Target, a bacterial toxin: MRELHQPARKHYQRDRLDDKAVLHAAEHVLNSRPLDDEDDPRRWLMIGVDPAGRLLEVVSLIFDDGYELIIHAMKARSQHLTDL

Starting binder, a nanobody (VHH): QVQLQESGGGLVQAGGSLRLSCAASGGTDSFFAMAWFRQAPGKAREFAAGIYDVRNYADYEDSVKGRFTISRDNAKNTMYLQMNSLKPEDTAVYYCAAVEYFPFGSLRDEDAYDYWGKGTQVTVSS

The site spans a strand surface of the target (including Arg43, Val59, Leu61, Phe63, Ile71 and His72), a helix bearing Pro7 and His11, and an acidic loop around Asp40. The binder meets it with all three CDR loops and is numbered sequentially, not by an antibody scheme. All structures and binding changes here are computed, and none has been checked by experiment. The starting binder is the first lead.

## Variant 1: CDR3

Q: With Tyr101→Gly/Pro103→Ser, would the binder hold the target more firmly?

A: No, less firmly, by prediction. Binder Tyr101 packs on target Pro7 and His11 and hydrogen-bonds to His72, while binder Pro103 lies against target Ile71 and His72. The variant has no reliable pose. Both substitutions remove a ring and may loosen the loop, but their effects cannot be separated.

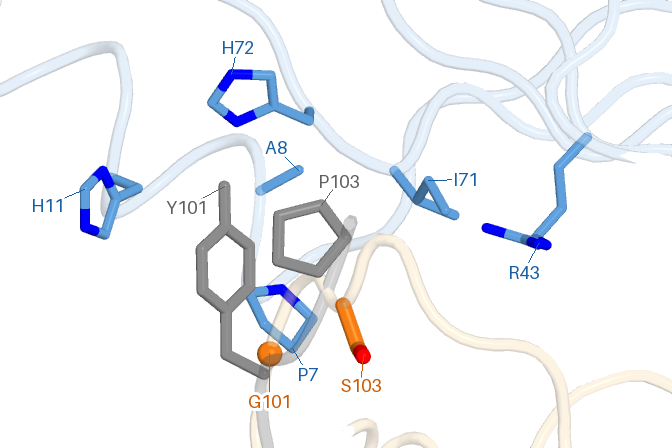
Tyr101→Gly/Pro103→Ser near target Pro7, His11, Arg43 and His72, with old side chains gray, new ones orange and target residues blue. The close-ups each come from a single predicted structure, whose polar contacts are dashed; a bond that most other predictions lack is treated as absent in the text.

## Variant 2: CDR3

Q: Does Phe102→Ile favor or disfavor binding?

A: It is predicted to disfavor binding, and the pose becomes uncertain. Binder Phe102 contacts target Arg43 through a backbone hydrogen bond, which isoleucine could also make, so the contacts do not explain the loss.

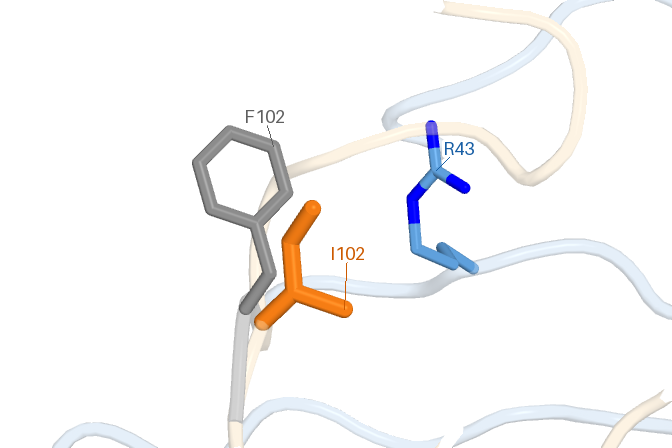
Phe102→Ile beside target Arg43.

## Variant 3: CDR2 and CDR3

Q: Does Arg55→Asn/Phe104→Trp weaken or strengthen the association?

A: It greatly weakens the predicted association, leaving no dependable pose. Binder Arg55 forms a salt bridge with target Asp65 and rests on Phe63 and Tyr67; binder Phe104 sits against target Leu35, Val59 and His72. Losing the charge or enlarging the ring could be responsible.

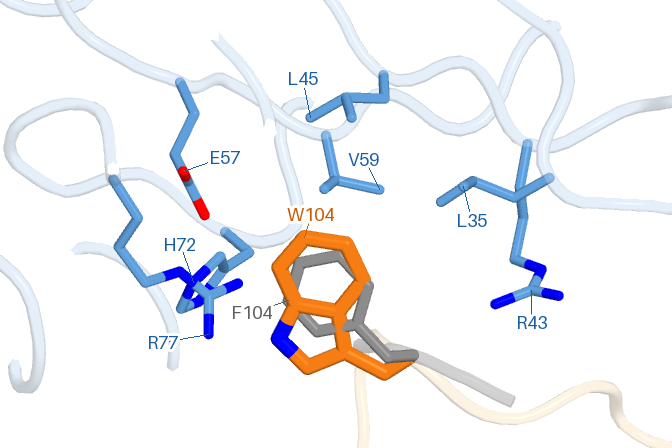
Phe104→Trp among target Leu35, Glu57, Val59 and His72.

## Variant 4: CDR3

Q: What is the likely effect of Gly105→Thr?

A: A predicted loss in binding. The backbone of binder Gly105 hydrogen-bonds to target Arg43, and the variant cannot be placed with confidence. Glycine allows backbone angles that other residues resist, which may matter here.

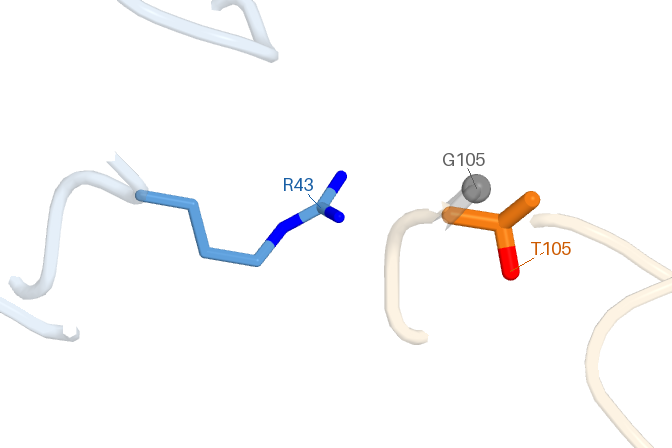
Gly105→Thr beside target Arg43.

## Variant 5: CDR3

Q: Would Pro103→Tyr outcompete the current lead?

A: No, it is predicted to lose by a wide margin. Binder Pro103 makes a backbone hydrogen bond to target Arg43 and fits against Ile71 and His72. Tyrosine yields no trustworthy pose, perhaps because it lacks proline's hold on the loop's shape.

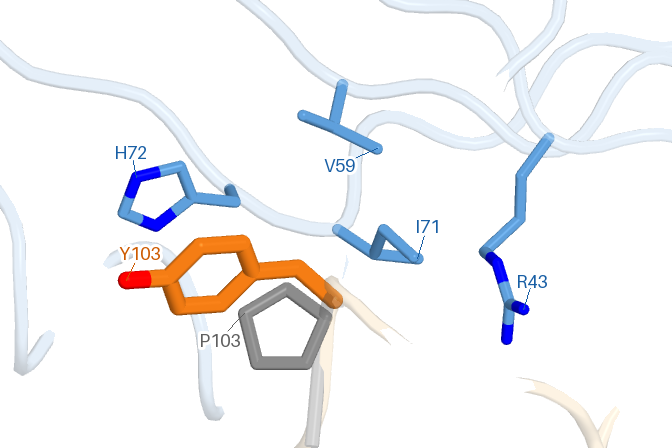
Pro103→Tyr near target Arg43, Val59, Ile71 and His72.

## Variant 6: CDR1 and CDR2

Q: With Phe32→Tyr/Arg55→Tyr, would the binder grip more firmly?

A: No, the modelled grip is weaker and the pose unresolved. Binder Phe32 packs on target His5, Leu61 and Ile71, a largely nonpolar patch that may not welcome a hydroxyl. Tyrosine at binder position 55 cannot form the salt bridge to target Asp65. Either could matter.

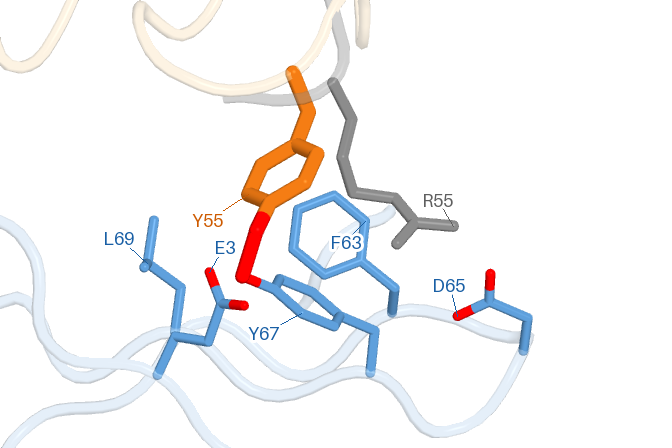
Arg55→Tyr near target Phe63, Asp65 and Tyr67.

## Variant 7: CDR3

Q: Does Ser106→Thr favor or disfavor binding?

A: Neither, by prediction, so the current lead stays. Binder Ser106 only grazes target Glu38, whereas threonine packs on Asp36. Contact with target Arg43 is gained by binder Phe32 and lost by Leu107, in what looks like an even trade.

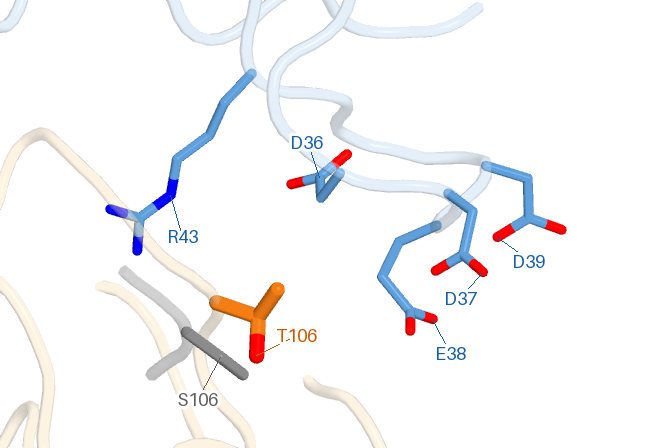
Ser106→Thr near target Asp36, Glu38 and Arg43.

## Variant 8: CDR3

Q: Does Pro103→Thr weaken or strengthen the association?

A: It sharply weakens the computed association, and no convincing pose replaces proline's fit against target Arg43, Ile71 and His72. Threonine is close to proline in size, so bulk alone seems an unlikely explanation at this position.

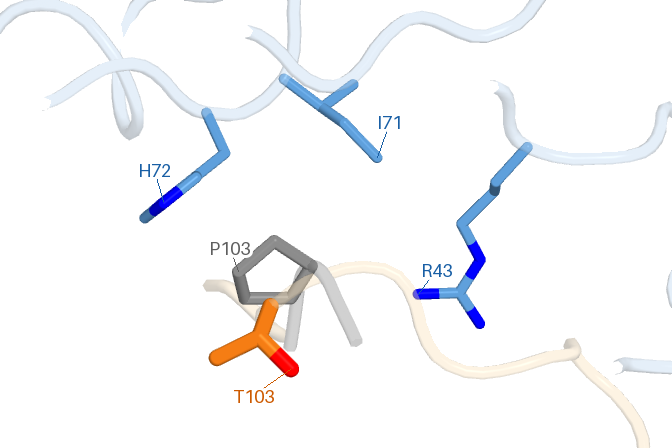
Pro103→Thr, laid onto the earlier design's pose, near target Arg43, Ile71 and His72.

## Variant 9: CDR3

Q: What is the likely effect of Tyr101→Asn/Arg108→Asn?

A: A large predicted loss, with no settled pose. Binder Tyr101 spans target Pro7, His11 and His72, while binder Arg108 only brushes target Glu38. The lost ring is the likelier cause, though removing a positive charge near the acidic loop could contribute.

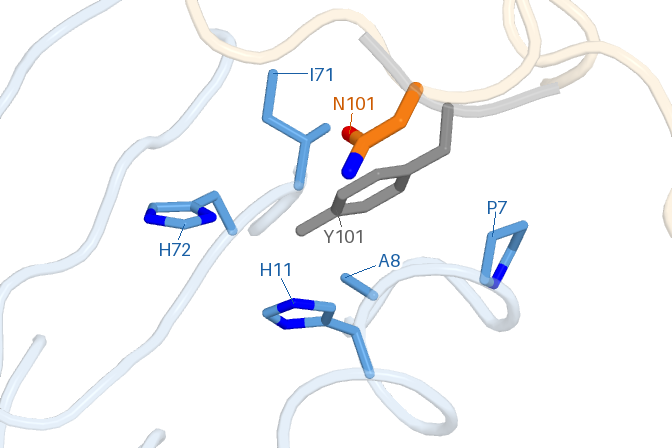
Tyr101→Asn near target Pro7, His11 and His72.

## Variant 10: CDR3

Q: Would Phe104→Tyr outcompete the current lead?

A: Yes, it is predicted to, and it becomes the current lead. The ring keeps its packing on target Val59 and His72, gives up Leu35, and now hydrogen-bonds to Glu57, His72 and Arg77. Binder Tyr101 also settles against target His72, while binder Pro103 leaves target Ile71. The gain probably comes from a hydroxyl reaching polar partners at the rim of a hydrophobic contact.

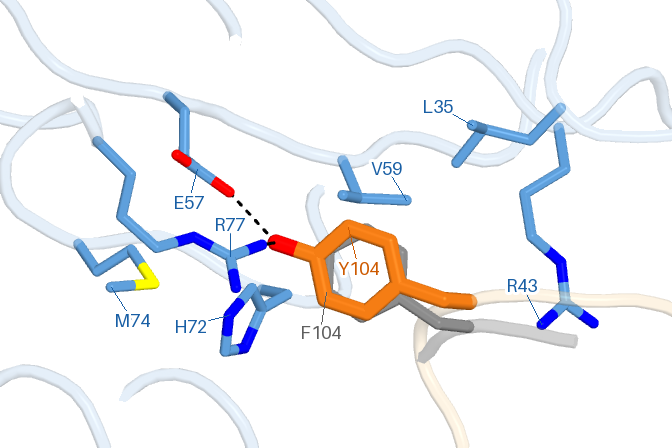
Phe104→Tyr among target Glu57, Val59, His72 and Arg77.

## Variant 11: CDR3

Q: With Val99→Gln, would the binder hold on more firmly?

A: No, far less firmly, by prediction. Neither side chain makes lasting contact with the target, so the effect is presumably indirect, perhaps through loop support. Binder Tyr57 loses a hydrogen bond to target Asp40 and binder Val54 leaves target Tyr67, although binder Tyr52 gains a hydrogen bond to target Arg43.

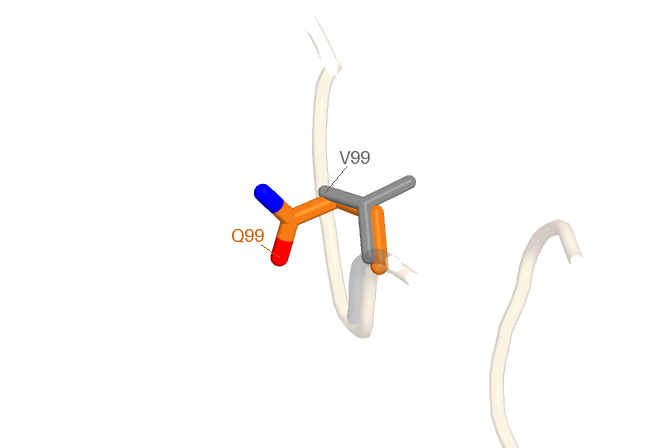
Val99→Gln, with no target residue close enough to be drawn.

## Variant 12: CDR3

Q: Does Pro103→Val favor or disfavor binding?

A: It strongly disfavors predicted binding. Proline contacts target Arg43 and His72 in the current lead, but valine gives no reliable pose. Even a small hydrophobic replacement falls short, suggesting that proline's constraint on the backbone is what counts.

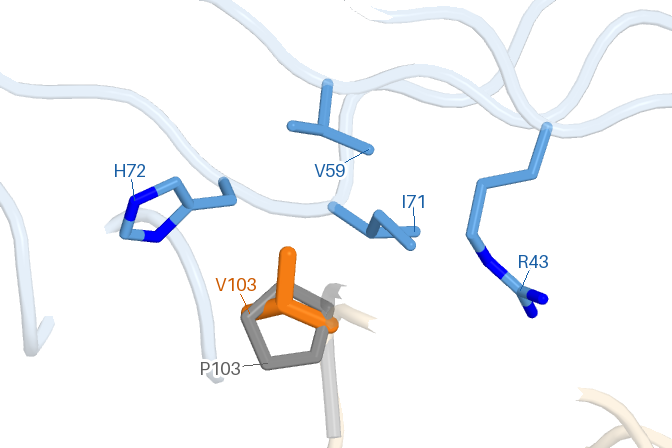
Pro103→Val near target Arg43, Val59, Ile71 and His72.

## Variant 13: CDR1 and CDR2

Q: Does Phe32→Gly/Asp59→Gly weaken or strengthen the association?

A: It weakens it greatly in the model. Glycine gives up binder Phe32's packing on target His5, Arg43, Leu61 and Ile71, and binder Phe102 loses its backbone bond to target Arg43. Removing binder Asp59 ends a like-charge approach to target Glu38, but any relief appears to be outweighed.

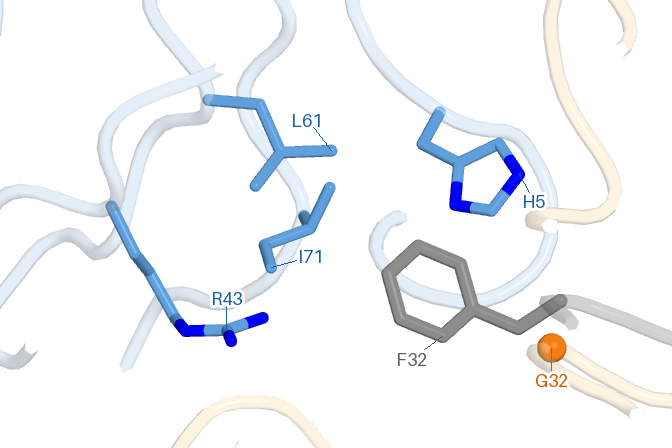
Phe32→Gly near target His5, Arg43, Leu61 and Ile71.

## Variant 14: CDR2 and CDR3

Q: What is the likely effect of Tyr52→Glu/Tyr101→Gln?

A: A large predicted drop in binding. Binder position 52 trades packing on target Pro41 and Leu61 for a salt bridge with Arg42. Binder Gln101 keeps target His11 but loses Pro7 and His72, and binder Tyr57 stops hydrogen-bonding to target Asp40. The new charge pair apparently cannot repay these combined losses.

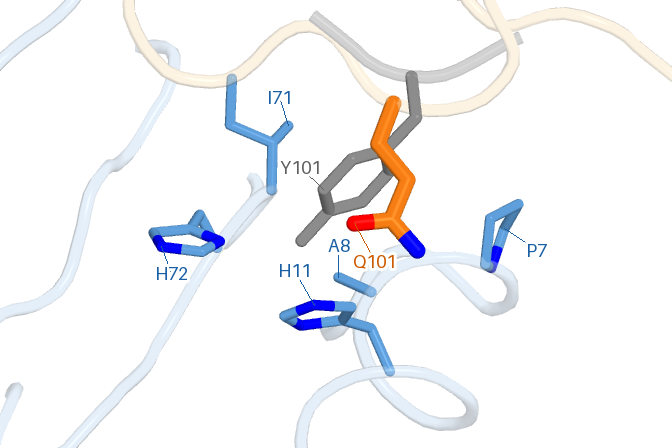
Tyr101→Gln near target Pro7, His11 and His72.

## Variant 15: CDR2 and CDR3

Q: Would Tyr57→Ile/Leu107→Ile outcompete the current lead?

A: No, it is expected to fall far behind, and its pose is uncertain. Binder Tyr57 hydrogen-bonds to target Asp40 and packs on Pro41 and Phe63, while binder Leu107 hardly reaches target Arg43. Isoleucine offers Asp40 no polar side chain, a plausible cause that this pair does not isolate.

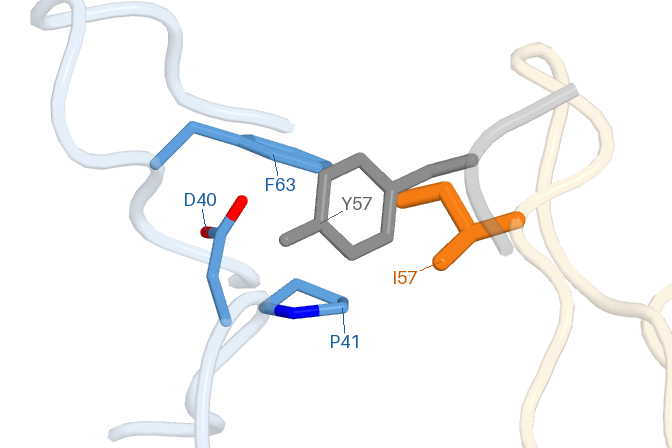
Tyr57→Ile near target Asp40, Pro41 and Phe63.

## Variant 16: CDR3

Q: With Leu107→Asn, would the binder hold the target more firmly?

A: Yes, much more firmly by prediction, and this becomes the current lead. Where leucine only skims target Arg43, asparagine hydrogen-bonds to it and adds a backbone hydrogen bond with Asp39. Binder Ser106 also bonds to target Asp39. A small amide seems to suit these charged surroundings, even though binder Tyr57 loses its bond to the backbone of target Asp40 and binder Asp59 now sits against that like-charged residue.

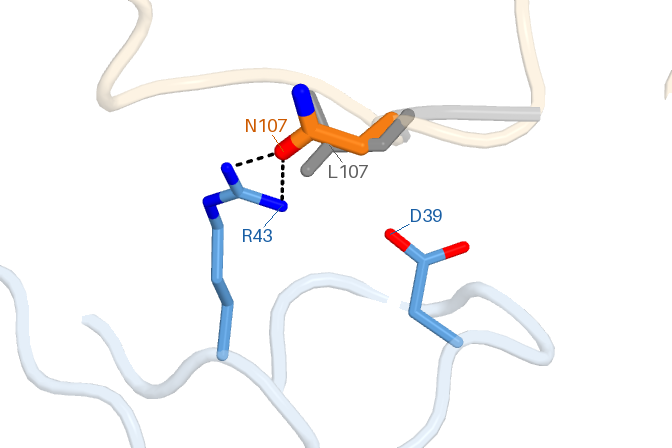
Leu107→Asn beside target Asp39 and Arg43.

## Variant 17: CDR3

Q: Does Gly105→Arg favor or disfavor binding?

A: It heavily disfavors modelled binding. Arginine keeps the backbone bond to target Arg43 but adds no contact. Binder Phe102 loses its own bond to that residue, and binder Asp59 moves off target Asp40. As with threonine, a side chain here may distort the loop.

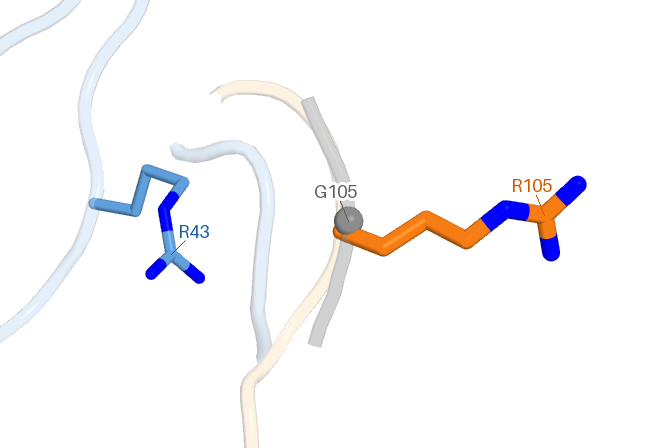
Gly105→Arg beside target Arg43.

## Variant 18: CDR2

Q: Does Tyr57→Lys/Asp59→Ile weaken or strengthen the association?

A: It strengthens the predicted association and becomes the current lead. Binder Lys57 keeps tyrosine's packing on target Asp40, Pro41 and Phe63 and swaps the hydrogen bond to Asp40 for a salt bridge. Binder Asp59 sits close to target Asp39 and Asp40; isoleucine removes that repulsion and rests on Glu38.

Binder Arg108 gains a salt bridge with target Glu38. Binder Tyr52 leaves target Leu61 and hydrogen-bonds to Arg43, while binder Ser106 and Asn107 let go of target Asp39. A better charge match probably explains the gain, but neither substitution can be credited alone.

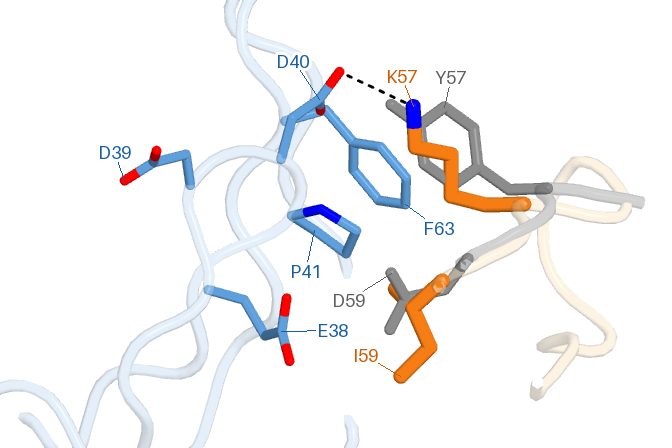
Tyr57→Lys/Asp59→Ile near target Glu38, Asp39, Asp40, Pro41 and Phe63.

## Variant 19: CDR1 and CDR2

Q: What is the likely effect of Phe32→Glu/Tyr52→Trp?

A: A large predicted loss. Binder Phe32 covers target His5, Arg43, Leu61 and Ile71, whereas glutamate scarcely reaches Ile71. Binder Trp52 packs on target Pro41 and Leu61 but lacks tyrosine's hydrogen bond to Arg43. Putting a charge in place of a well-packed ring is probably costly, though both substitutions may contribute.

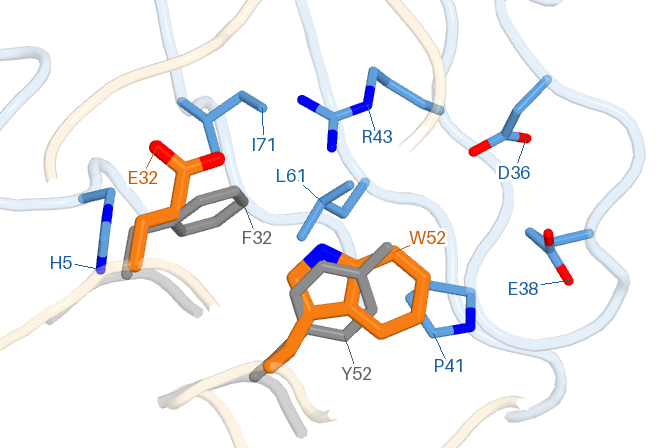
Phe32→Glu/Tyr52→Trp near target His5, Pro41, Arg43, Leu61 and Ile71.

## What this target wants

The best design is variant 18, carrying Tyr57→Lys/Asp59→Ile/Phe104→Tyr/Leu107→Asn. It has a confidently modelled interface and is predicted to bind far better than the starting binder.

Final sequence: QVQLQESGGGLVQAGGSLRLSCAASGGTDSFFAMAWFRQAPGKAREFAAGIYDVRNKAIYEDSVKGRFTISRDNAKNTMYLQMNSLKPEDTAVYYCAAVEYFPYGSNRDEDAYDYWGKGTQVTVSS

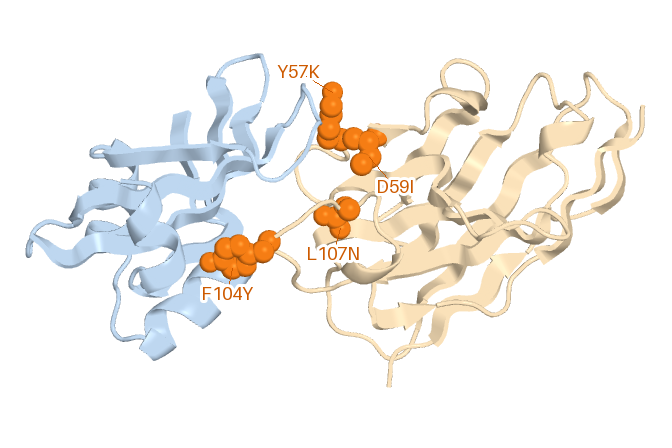
The whole final complex, with the target pale blue, the binder pale orange and side chains that differ from the start as orange spheres.

The predictions favor a CDR3 that keeps its shape. Binder Phe102, Pro103 and Gly105 make backbone hydrogen bonds to target Arg43, and every replacement tried at these positions is predicted to bind worse, as is glutamine in place of binder Val99, which lies away from the target. Around that core, they favor tyrosine at binder position 104, to pack on target Val59 and His72 while reaching Glu57 and Arg77, and asparagine at binder position 107, to bond with target Arg43. Binder position 106 tolerates serine or threonine.

Facing the target's acidic loop, the predictions favor binder Lys57 and Ile59 together, pairing a positive charge with the removal of a negative one. They also support keeping binder Phe32 on target Leu61 and Ile71, Tyr52 on target Pro41, Arg55 beside target Asp65, and Tyr101 across target Pro7, His11 and His72, although these positions are only changed in pairs. The things to avoid appear to be stripping well-packed aromatic rings without replacing their contacts, placing acidic side chains against the acidic loop, and disturbing the binder backbone that holds target Arg43.